User: The target is a glutathione S-transferase family protein from Pseudomonadota.

Target sequence: MSSKVPLPKMERADDWDATLFESMVICEYLEETQGGARLYSEDALSRAQQRAWIEYGTAALAEAWQFLNAKDRATADAKRAAFRNRLERLEDVRDQGPYFSGSTFSMVDAVFAPLFRYFDLINPTVTQIIFQGLPRVSIWREALALRASVVAAVGRDYGRRFKQHLAEHQAILAD

Starting minibinder sequence: NPRIKLIFEVDPNNISPEEVDRRTEDAGDFLFFSFDGLLVDLGFEAVSLRREGNIVILEVRKKPQ

Here is the predicted structure of the unmutated complex.
Amino acid sequence: MSSKVPLPKMERADDWDATLFESMVICEYLEETQGGARLYSEDALSRAQQRAWIEYGTAALAEAWQFLNAKDRATADAKRAAFRNRLERLEDVRDQGPYFSGSTFSMVDAVFAPLFRYFDLINPTVTQIIFQGLPRVSIWREALALRASVVAAVGRDYGRRFKQHLAEHQAILAD
Amino acid sequence: NPRIKLIFEVDPNNISPEEVDRRTEDAGDFLFFSFDGLLVDLGFEAVSLRREGNIVILEVRKKPQ
């Protein structure tokens, strides 16, 4: 086994905290080495808060993934409720936008972009119920969806592959 | 462009071979659906995503400027 980079360990879906920690290490490494616009604040306090919201976002990503892959109604309902609670907290603390902390795209936004994309790919009625009554979150989600790098990141078959994934894992949302 | 290999290994201990297989496929799918957008925003592109047994290998490189 060749190992010149971090080797994260993947376990059961309900054990995402360990996986998310290693993913953040990889993200910070790539951000530090990319040489372009910085995605973390130079201010130490602001940067610490960004890391806290990134941890929040990676937990939310895991919950959204578990909701989308749920095989029964009870699990889906529980994970949906947990994910909705996270969105409500974001609604309470969000700045005016368009991004998480204002006009500047940051690593917090980059973590949430794939999370929000999942909900563009499922039944719109389910998505509407989940995002209902959250105008600040909705503005943020729309801003991320319009960003060129987010649009360009997925191939034209991404939606079909996502729906195929749900079906292959017998998710109730696949039907 | 230099390439970076990100190697993700599913721990096979205390789970069945079928469960290792399922978790390895799920990890590959999760990485595909979650990491691709992040990489683009950081100026990287995915070169390949492949599976070898209980291991997923995501190879990335810095985009040419």

Reply: Every structure and binding outcome here is predicted, and none is measured.

User: Binder S34, on the helix, hydrogen-bonds to target Y118. Would ordering S34->Y give me a better binder?

Reply: Yes, a far better predicted binder, and it becomes the running best. Y34 rests against target L61 and P114 and hydrogen-bonds to the V111 backbone. The binder shifts, taking its D26 and D29 away from target W65. Tyrosine probably suits this site because its ring fills nonpolar space while its hydroxyl reaches a polar partner.

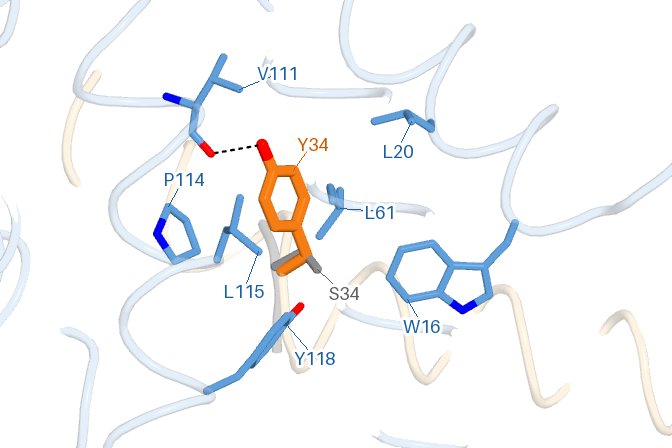
S34->Y near target L61, V111, P114 and Y118, with the old side chain gray, the new one orange and target residues blue. These views use one predicted model apiece and draw its polar contacts as dashes; the text follows the consensus of the predictions, so the two can differ.

User: Helix residue D41 touches target F105, forms a salt bridge with R147 and hydrogen-bonds to S149. Summarise the binding consequence of D41->I.

Reply: Enhanced binding is predicted, so the substitution is carried forward. I41 trades those polar bonds for a place among target F105, A110, P114 and V150. This largely hydrophobic patch seems to prefer a nonpolar side chain to a carboxylate, which is costly to remove from water.

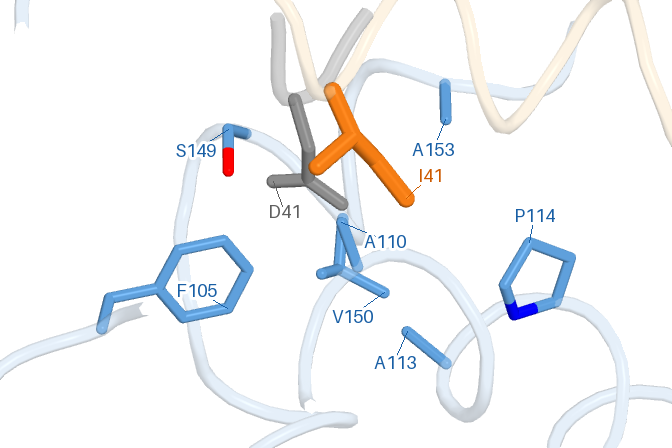
D41->I beside target F105, A110, P114 and V150.

User: Is D29->P favourable? This helix aspartate lies against target H165.

Reply: No, it is predicted to be strongly unfavourable. P29 still meets H165, but the binder moves and its F8 loses target I26. Proline lacks a backbone amide hydrogen and may distort the helix here.

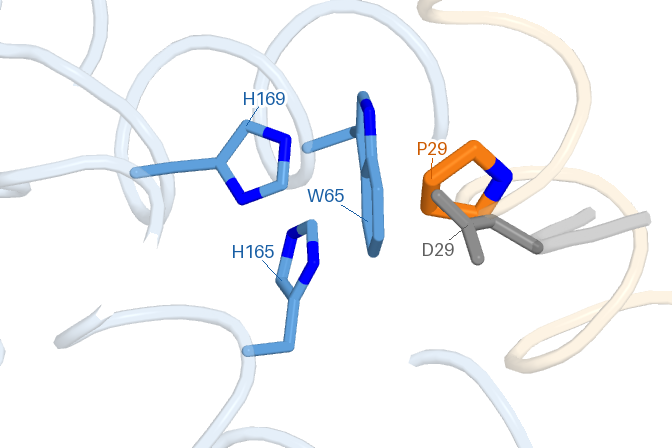
D29->P with target W65, H165 and H169.

User: On the helix, F30 touches target W16, T19, L20 and S23, while F35 touches target S23, I26 and C27. Rate F30->Y + F35->I: helps, hurts, or neutral?

Reply: Neutral in the prediction, so the running best stands. Y30 contacts target M1 and hydrogen-bonds to S23, while I35 only grazes target S23 and M24. The binder repositions, gaining backbone hydrogen bonds to target E11 and A13. Gains and losses may cancel, though the two substitutions cannot be judged separately.

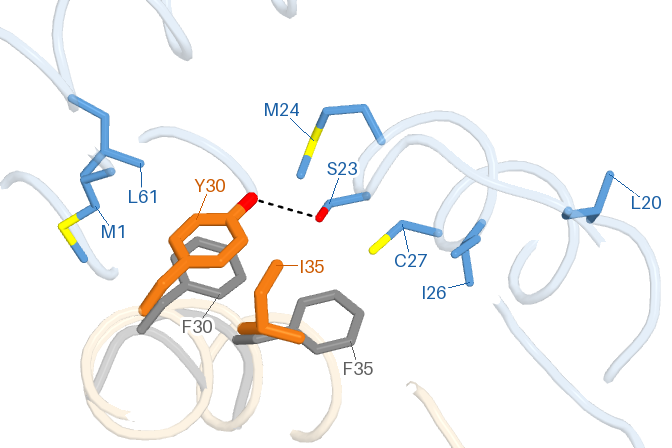
F30->Y + F35->I near target M1, S23, I26 and C27.

User: Helix residue L38 sits against target C27 and A110. Is binding enhanced by L38->F?

Reply: No, predicted binding is diminished. F38 reaches target M107, A110 and V111 but leaves C27, and the binder settles differently. The ring may be too bulky for the space leucine occupies.

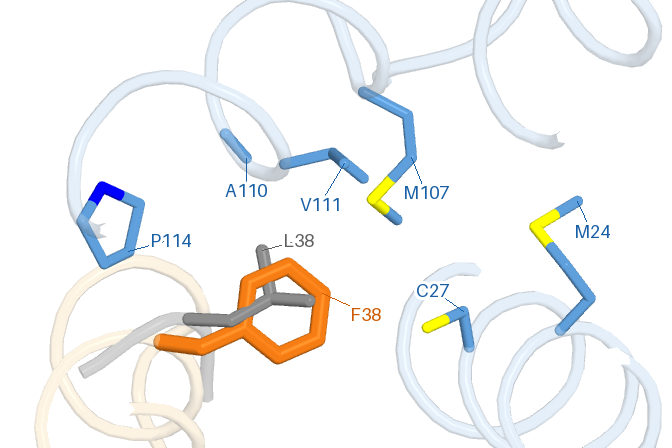
L38->F among target C27, M107, A110 and V111.

User: Would F30->L give me a better binder? It replaces the ring against target W16, T19, L20 and S23.

Reply: No, a far worse one is expected. The binder shifts, and L30 meets target L61 and W65 instead. Since tyrosine is tolerated here in the double mutant, an aromatic ring may be what this position needs.

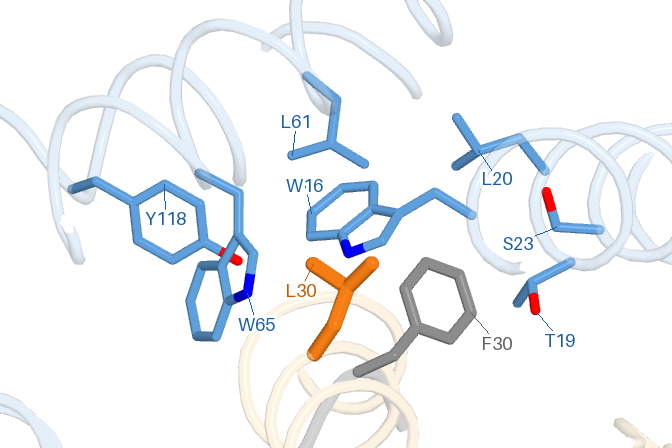
F30->L with target W16, T19, L20, L61 and W65.

User: Helix residue F33 nestles among target W65, Y158, R161, F162 and H165, and its backbone hydrogen-bonds to Y118 and Y158. Binder L38 touches target C27 and A110. Summarise the consequence of F33->D + L38->S.

Reply: Greatly reduced binding is predicted. The mutant cannot be placed reliably on the target, so its contacts are unknown. Making two hydrophobic anchors small and polar probably removes much of the drive to associate, but neither substitution can be blamed alone.

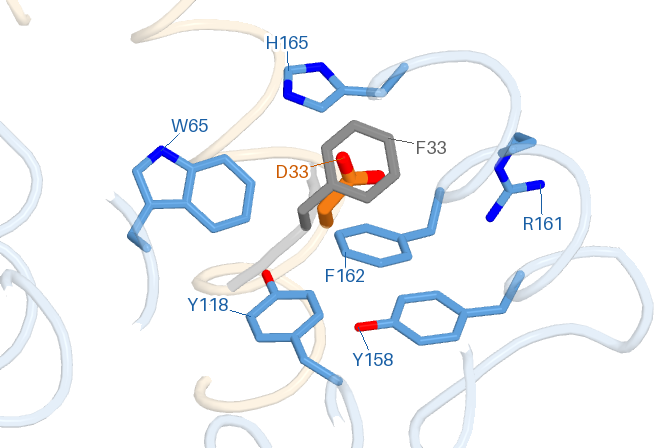
F33->D with target W65, Y158, F162 and H165.

User: Helix residue R23 touches target D15. Could you say whether R23->L is favourable?

Reply: It is computed to be neither favourable nor harmful, and R23 stays. Leucine only brushes target E11 and R12, suggesting that the arginine's contact contributes little.

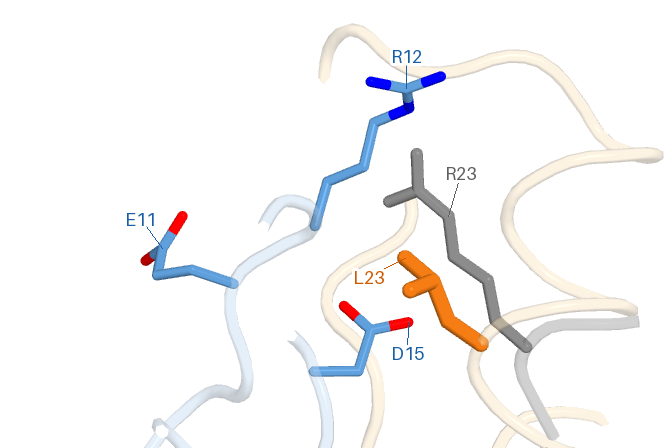
R23->L near target E11, R12 and D15.

User: Rate F33->S, which takes the ring out of the target pocket lined by W65, Y158, R161, F162 and H165.

Reply: It hurts predicted binding badly. S33 hydrogen-bonds to target Y118 and keeps a backbone bond to Y158, but loses the rest of the pocket as the binder shifts. Polar bonds apparently cannot replace a ring buried among aromatic neighbours.

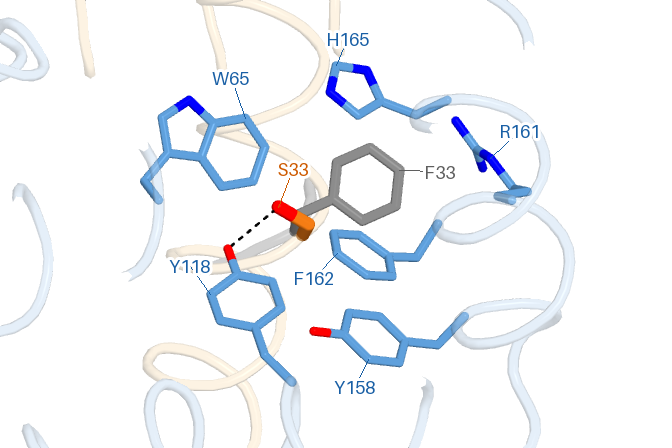
F33->S beside target W65, Y118, Y158 and F162.

User: Helix residue L42 contacts target C27, L39 and M107. Is binding enhanced by L42->M?

Reply: Yes, predicted binding is enhanced, and M42 joins Y34 and I41 in the running best. With some movement of the binder, methionine keeps those partners and adds target E31. Its longer, flexible side chain may follow this surface more closely than branched leucine can.

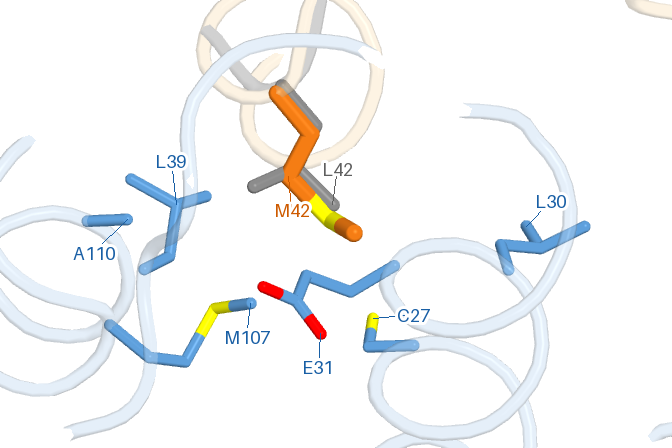
L42->M among target C27, E31, L39 and M107.

User: Binder F33 still occupies the pocket around target W65, Y158 and F162. Would ordering F33->W give me a better binder?

Reply: No, a worse one is predicted. W33 retains the pocket contacts and backbone bonds and also leans on target Y118, while binder I41 loses target A153. The contacts do not clearly explain the decline; the larger ring may simply fit less comfortably.

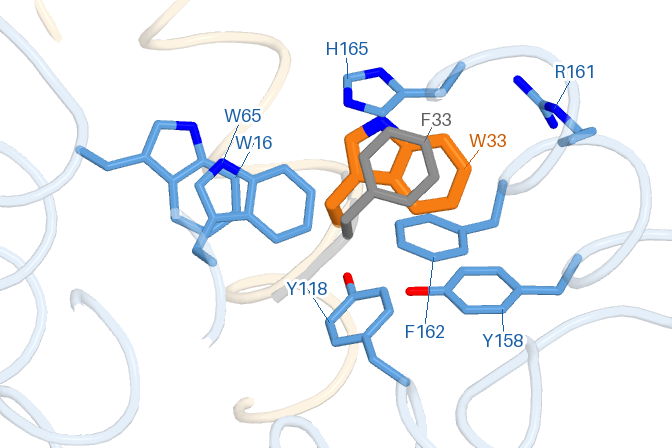
F33->W with target W65, Y118, Y158 and F162.

User: Binder Y34 touches target L61 and P114 and bonds to the V111 backbone, while binder F35 covers target S23, I26 and C27. Summarise the consequence of Y34->V + F35->T.

Reply: Sharply reduced binding is expected. In an altered pose, V34 touches target L61 and W65 without the backbone bond, and T35 hydrogen-bonds to target S23. Losing two adjacent rings probably leaves the interface underfilled, though each one's share is unclear.

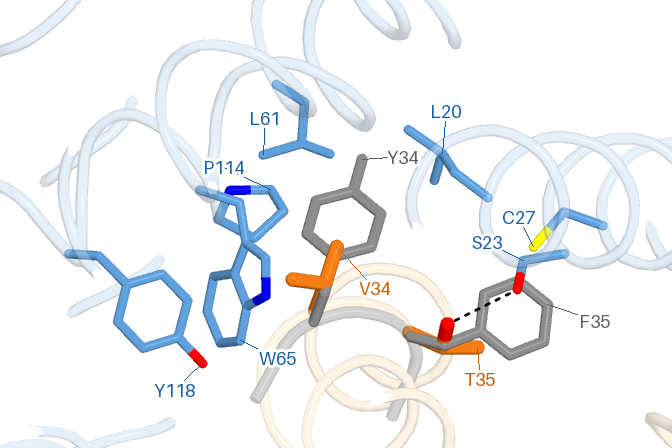
Y34->V + F35->T near target S23, C27, L61 and P114.

User: F8, on the binder's first strand, lies against target L7 and P8. Is F8->Q a favourable change?

Reply: It is predicted to be neutral, so F8 stays. Q8 touches target P6 and hydrogen-bonds to the L7 backbone, which may compensate for the lost ring.

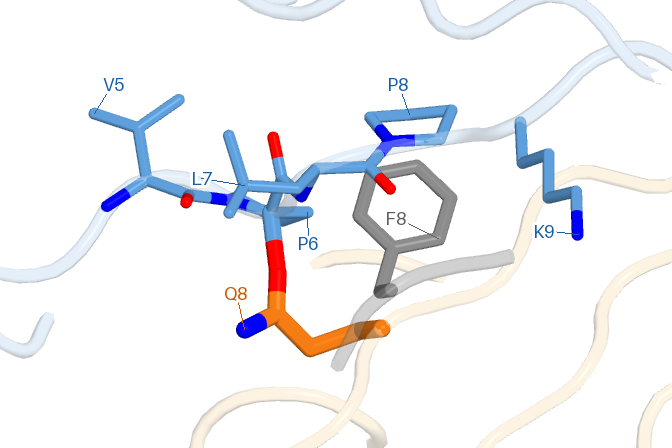
F8->Q beside target P6, L7 and P8.

User: K5, on the first strand, has no consistent target partner, and F44, on the second, touches target L30 and Q34. Does K5->Y + F44->S help, hurt, or neither?

Reply: It hurts predicted binding. Y5 finds no consistent partner either, and S44 only skims target Q34. Uncovering hydrophobic L30 on the target is a plausible cause, but an effect of K5->Y cannot be excluded.

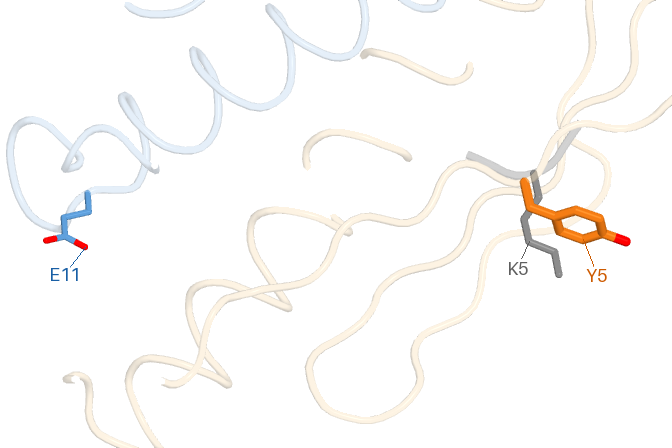
K5->Y with target E11.

User: Binder loop residue R3 grazes target R12 and A13, and helix residue V40 touches target A153. Is binding enhanced by R3->N + V40->K?

Reply: No, modelled binding is essentially unaltered, and neither substitution is kept. N3 brushes target A13, and K40 maintains the contact with A153. Both positions seem peripheral enough to tolerate a change in charge.

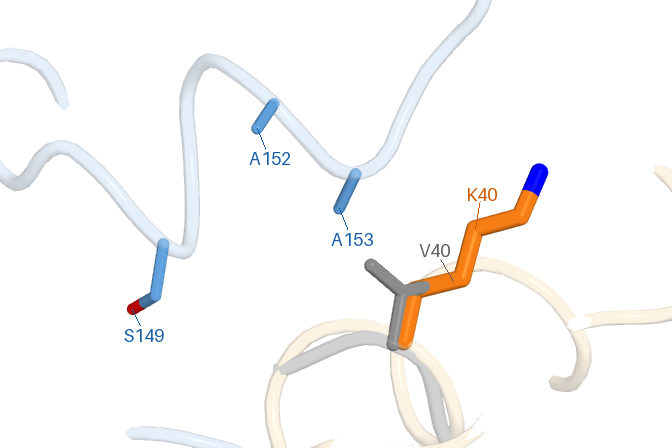
V40->K near target S149, A152 and A153.

User: Binder L38 now touches target M24, C27 and A110. Would L38->W give me a better binder than I have now?

Reply: No, the prediction is a worse binder. W38 keeps those partners and adds target S23, M107 and V111, so lost contacts do not explain it. As with phenylalanine, a large rigid ring may crowd a site that fits leucine.

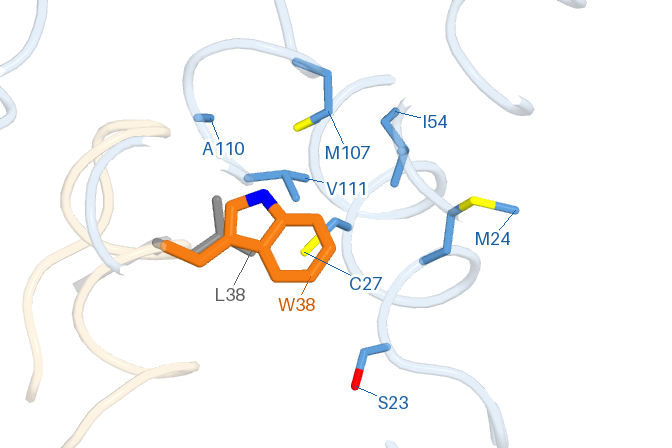
L38->W among target M24, C27, M107 and V111.

User: Summarise the consequence of Y34->M, replacing the tyrosine that touches target L61 and P114 and bonds to the V111 backbone.

Reply: Much reduced binding is predicted. M34 contacts target L61, W65, L115 and Y118 in a shifted pose, losing both P114 and the bond to V111. Alongside the serine and valine results, this suggests that the site rewards tyrosine's combination of ring and hydroxyl, and that hydrophobicity alone is insufficient.

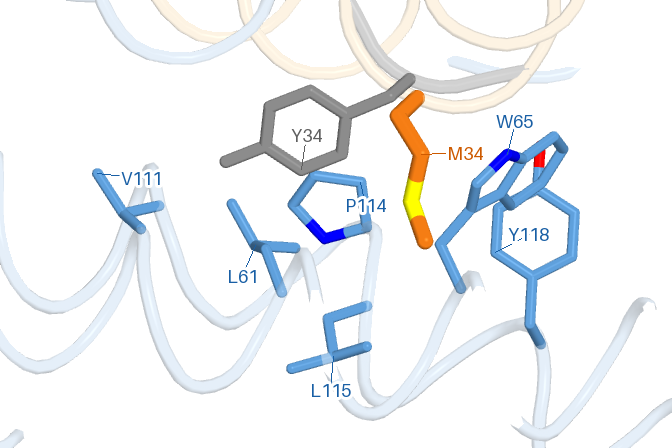
Y34->M with target L61, W65, V111 and P114.

User: In the helix, G37 scarcely reaches target A153, while V40 rests against it. Is G37->P + V40->G favourable?

Reply: Yes, it is predicted to be favourable, and both enter the running best. P37 fits against target P114, V154 and Y158, while G40 makes only glancing contact with target S149 and A153. Proline's compact ring may fill a gap left by glycine, but the gain belongs to the pair, since neither appears alone.

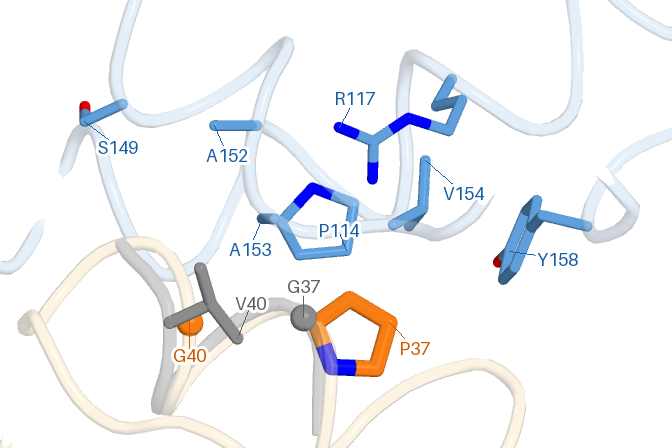
G37->P + V40->G near target P114, A153, V154 and Y158.

User: In this running best, binder R23 just grazes target P6. Rate R23->L here.

Reply: Neutral again in the prediction, and it is not kept. L23 hardly reaches target K4, consistent with a position at the fringe of the interface.

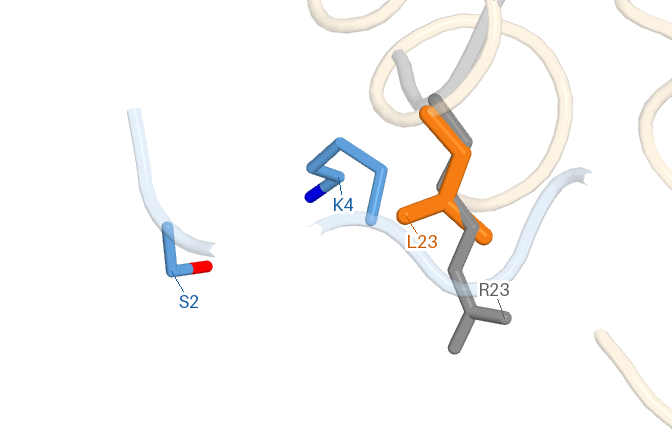
R23->L beside target S2 and K4.

User: Which design comes out best overall?

Reply: The one carrying S34->Y + G37->P + V40->G + D41->I + L42->M. Its interface is modelled with confidence, and it is predicted to bind far better than the starting design.

Final sequence: NPRIKLIFEVDPNNISPEEVDRRTEDAGDFLFFYFDPLLGIMGFEAVSLRREGNIVILEVRKKPQ

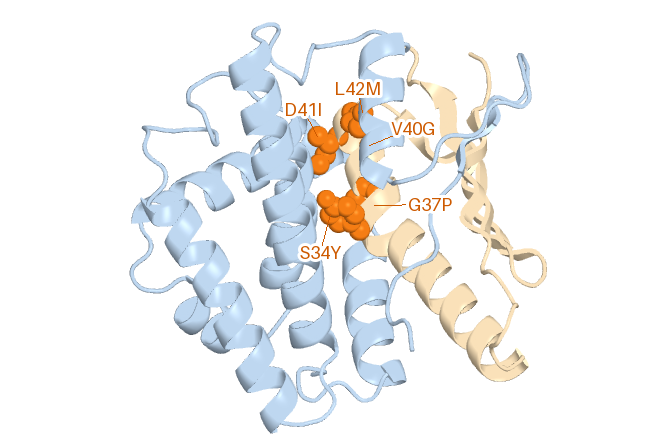
The whole final complex, with the target pale blue, the binder pale orange and side chains that differ from the start as orange spheres.

User: What does this target want from a binder?

Reply: The predictions favour a hydrophobic helix face with closely fitted side chains. At its centre, phenylalanine at binder position 33 fills the pocket around target W65, Y158 and F162, and tyrosine at 34 spans target L61 and P114 while bonding to the V111 backbone. Further along, they favour leucine at 38 against target C27 and A110, isoleucine at 41 against F105 and V150, and methionine at 42 against C27, E31 and M107. Proline at 37 is favoured together with glycine at 40.

An aromatic ring at 30 appears worth keeping, although its partner changes with the pose and is target V5 in the final model. The case for binder F35 and F44 is less certain, resting on double mutants. The first strand also pairs its backbone with target K9 and E11, while binder positions 3, 8 and 23 tolerate the substitutions tried.

The predictions argue against small polar residues or tryptophan at 33, replacing the tyrosine at 34, aromatic rings at 38, aspartate at 41, leucine at 30 and proline at 29. They favour the side chain that fits each site, even where a larger one touches more of the target.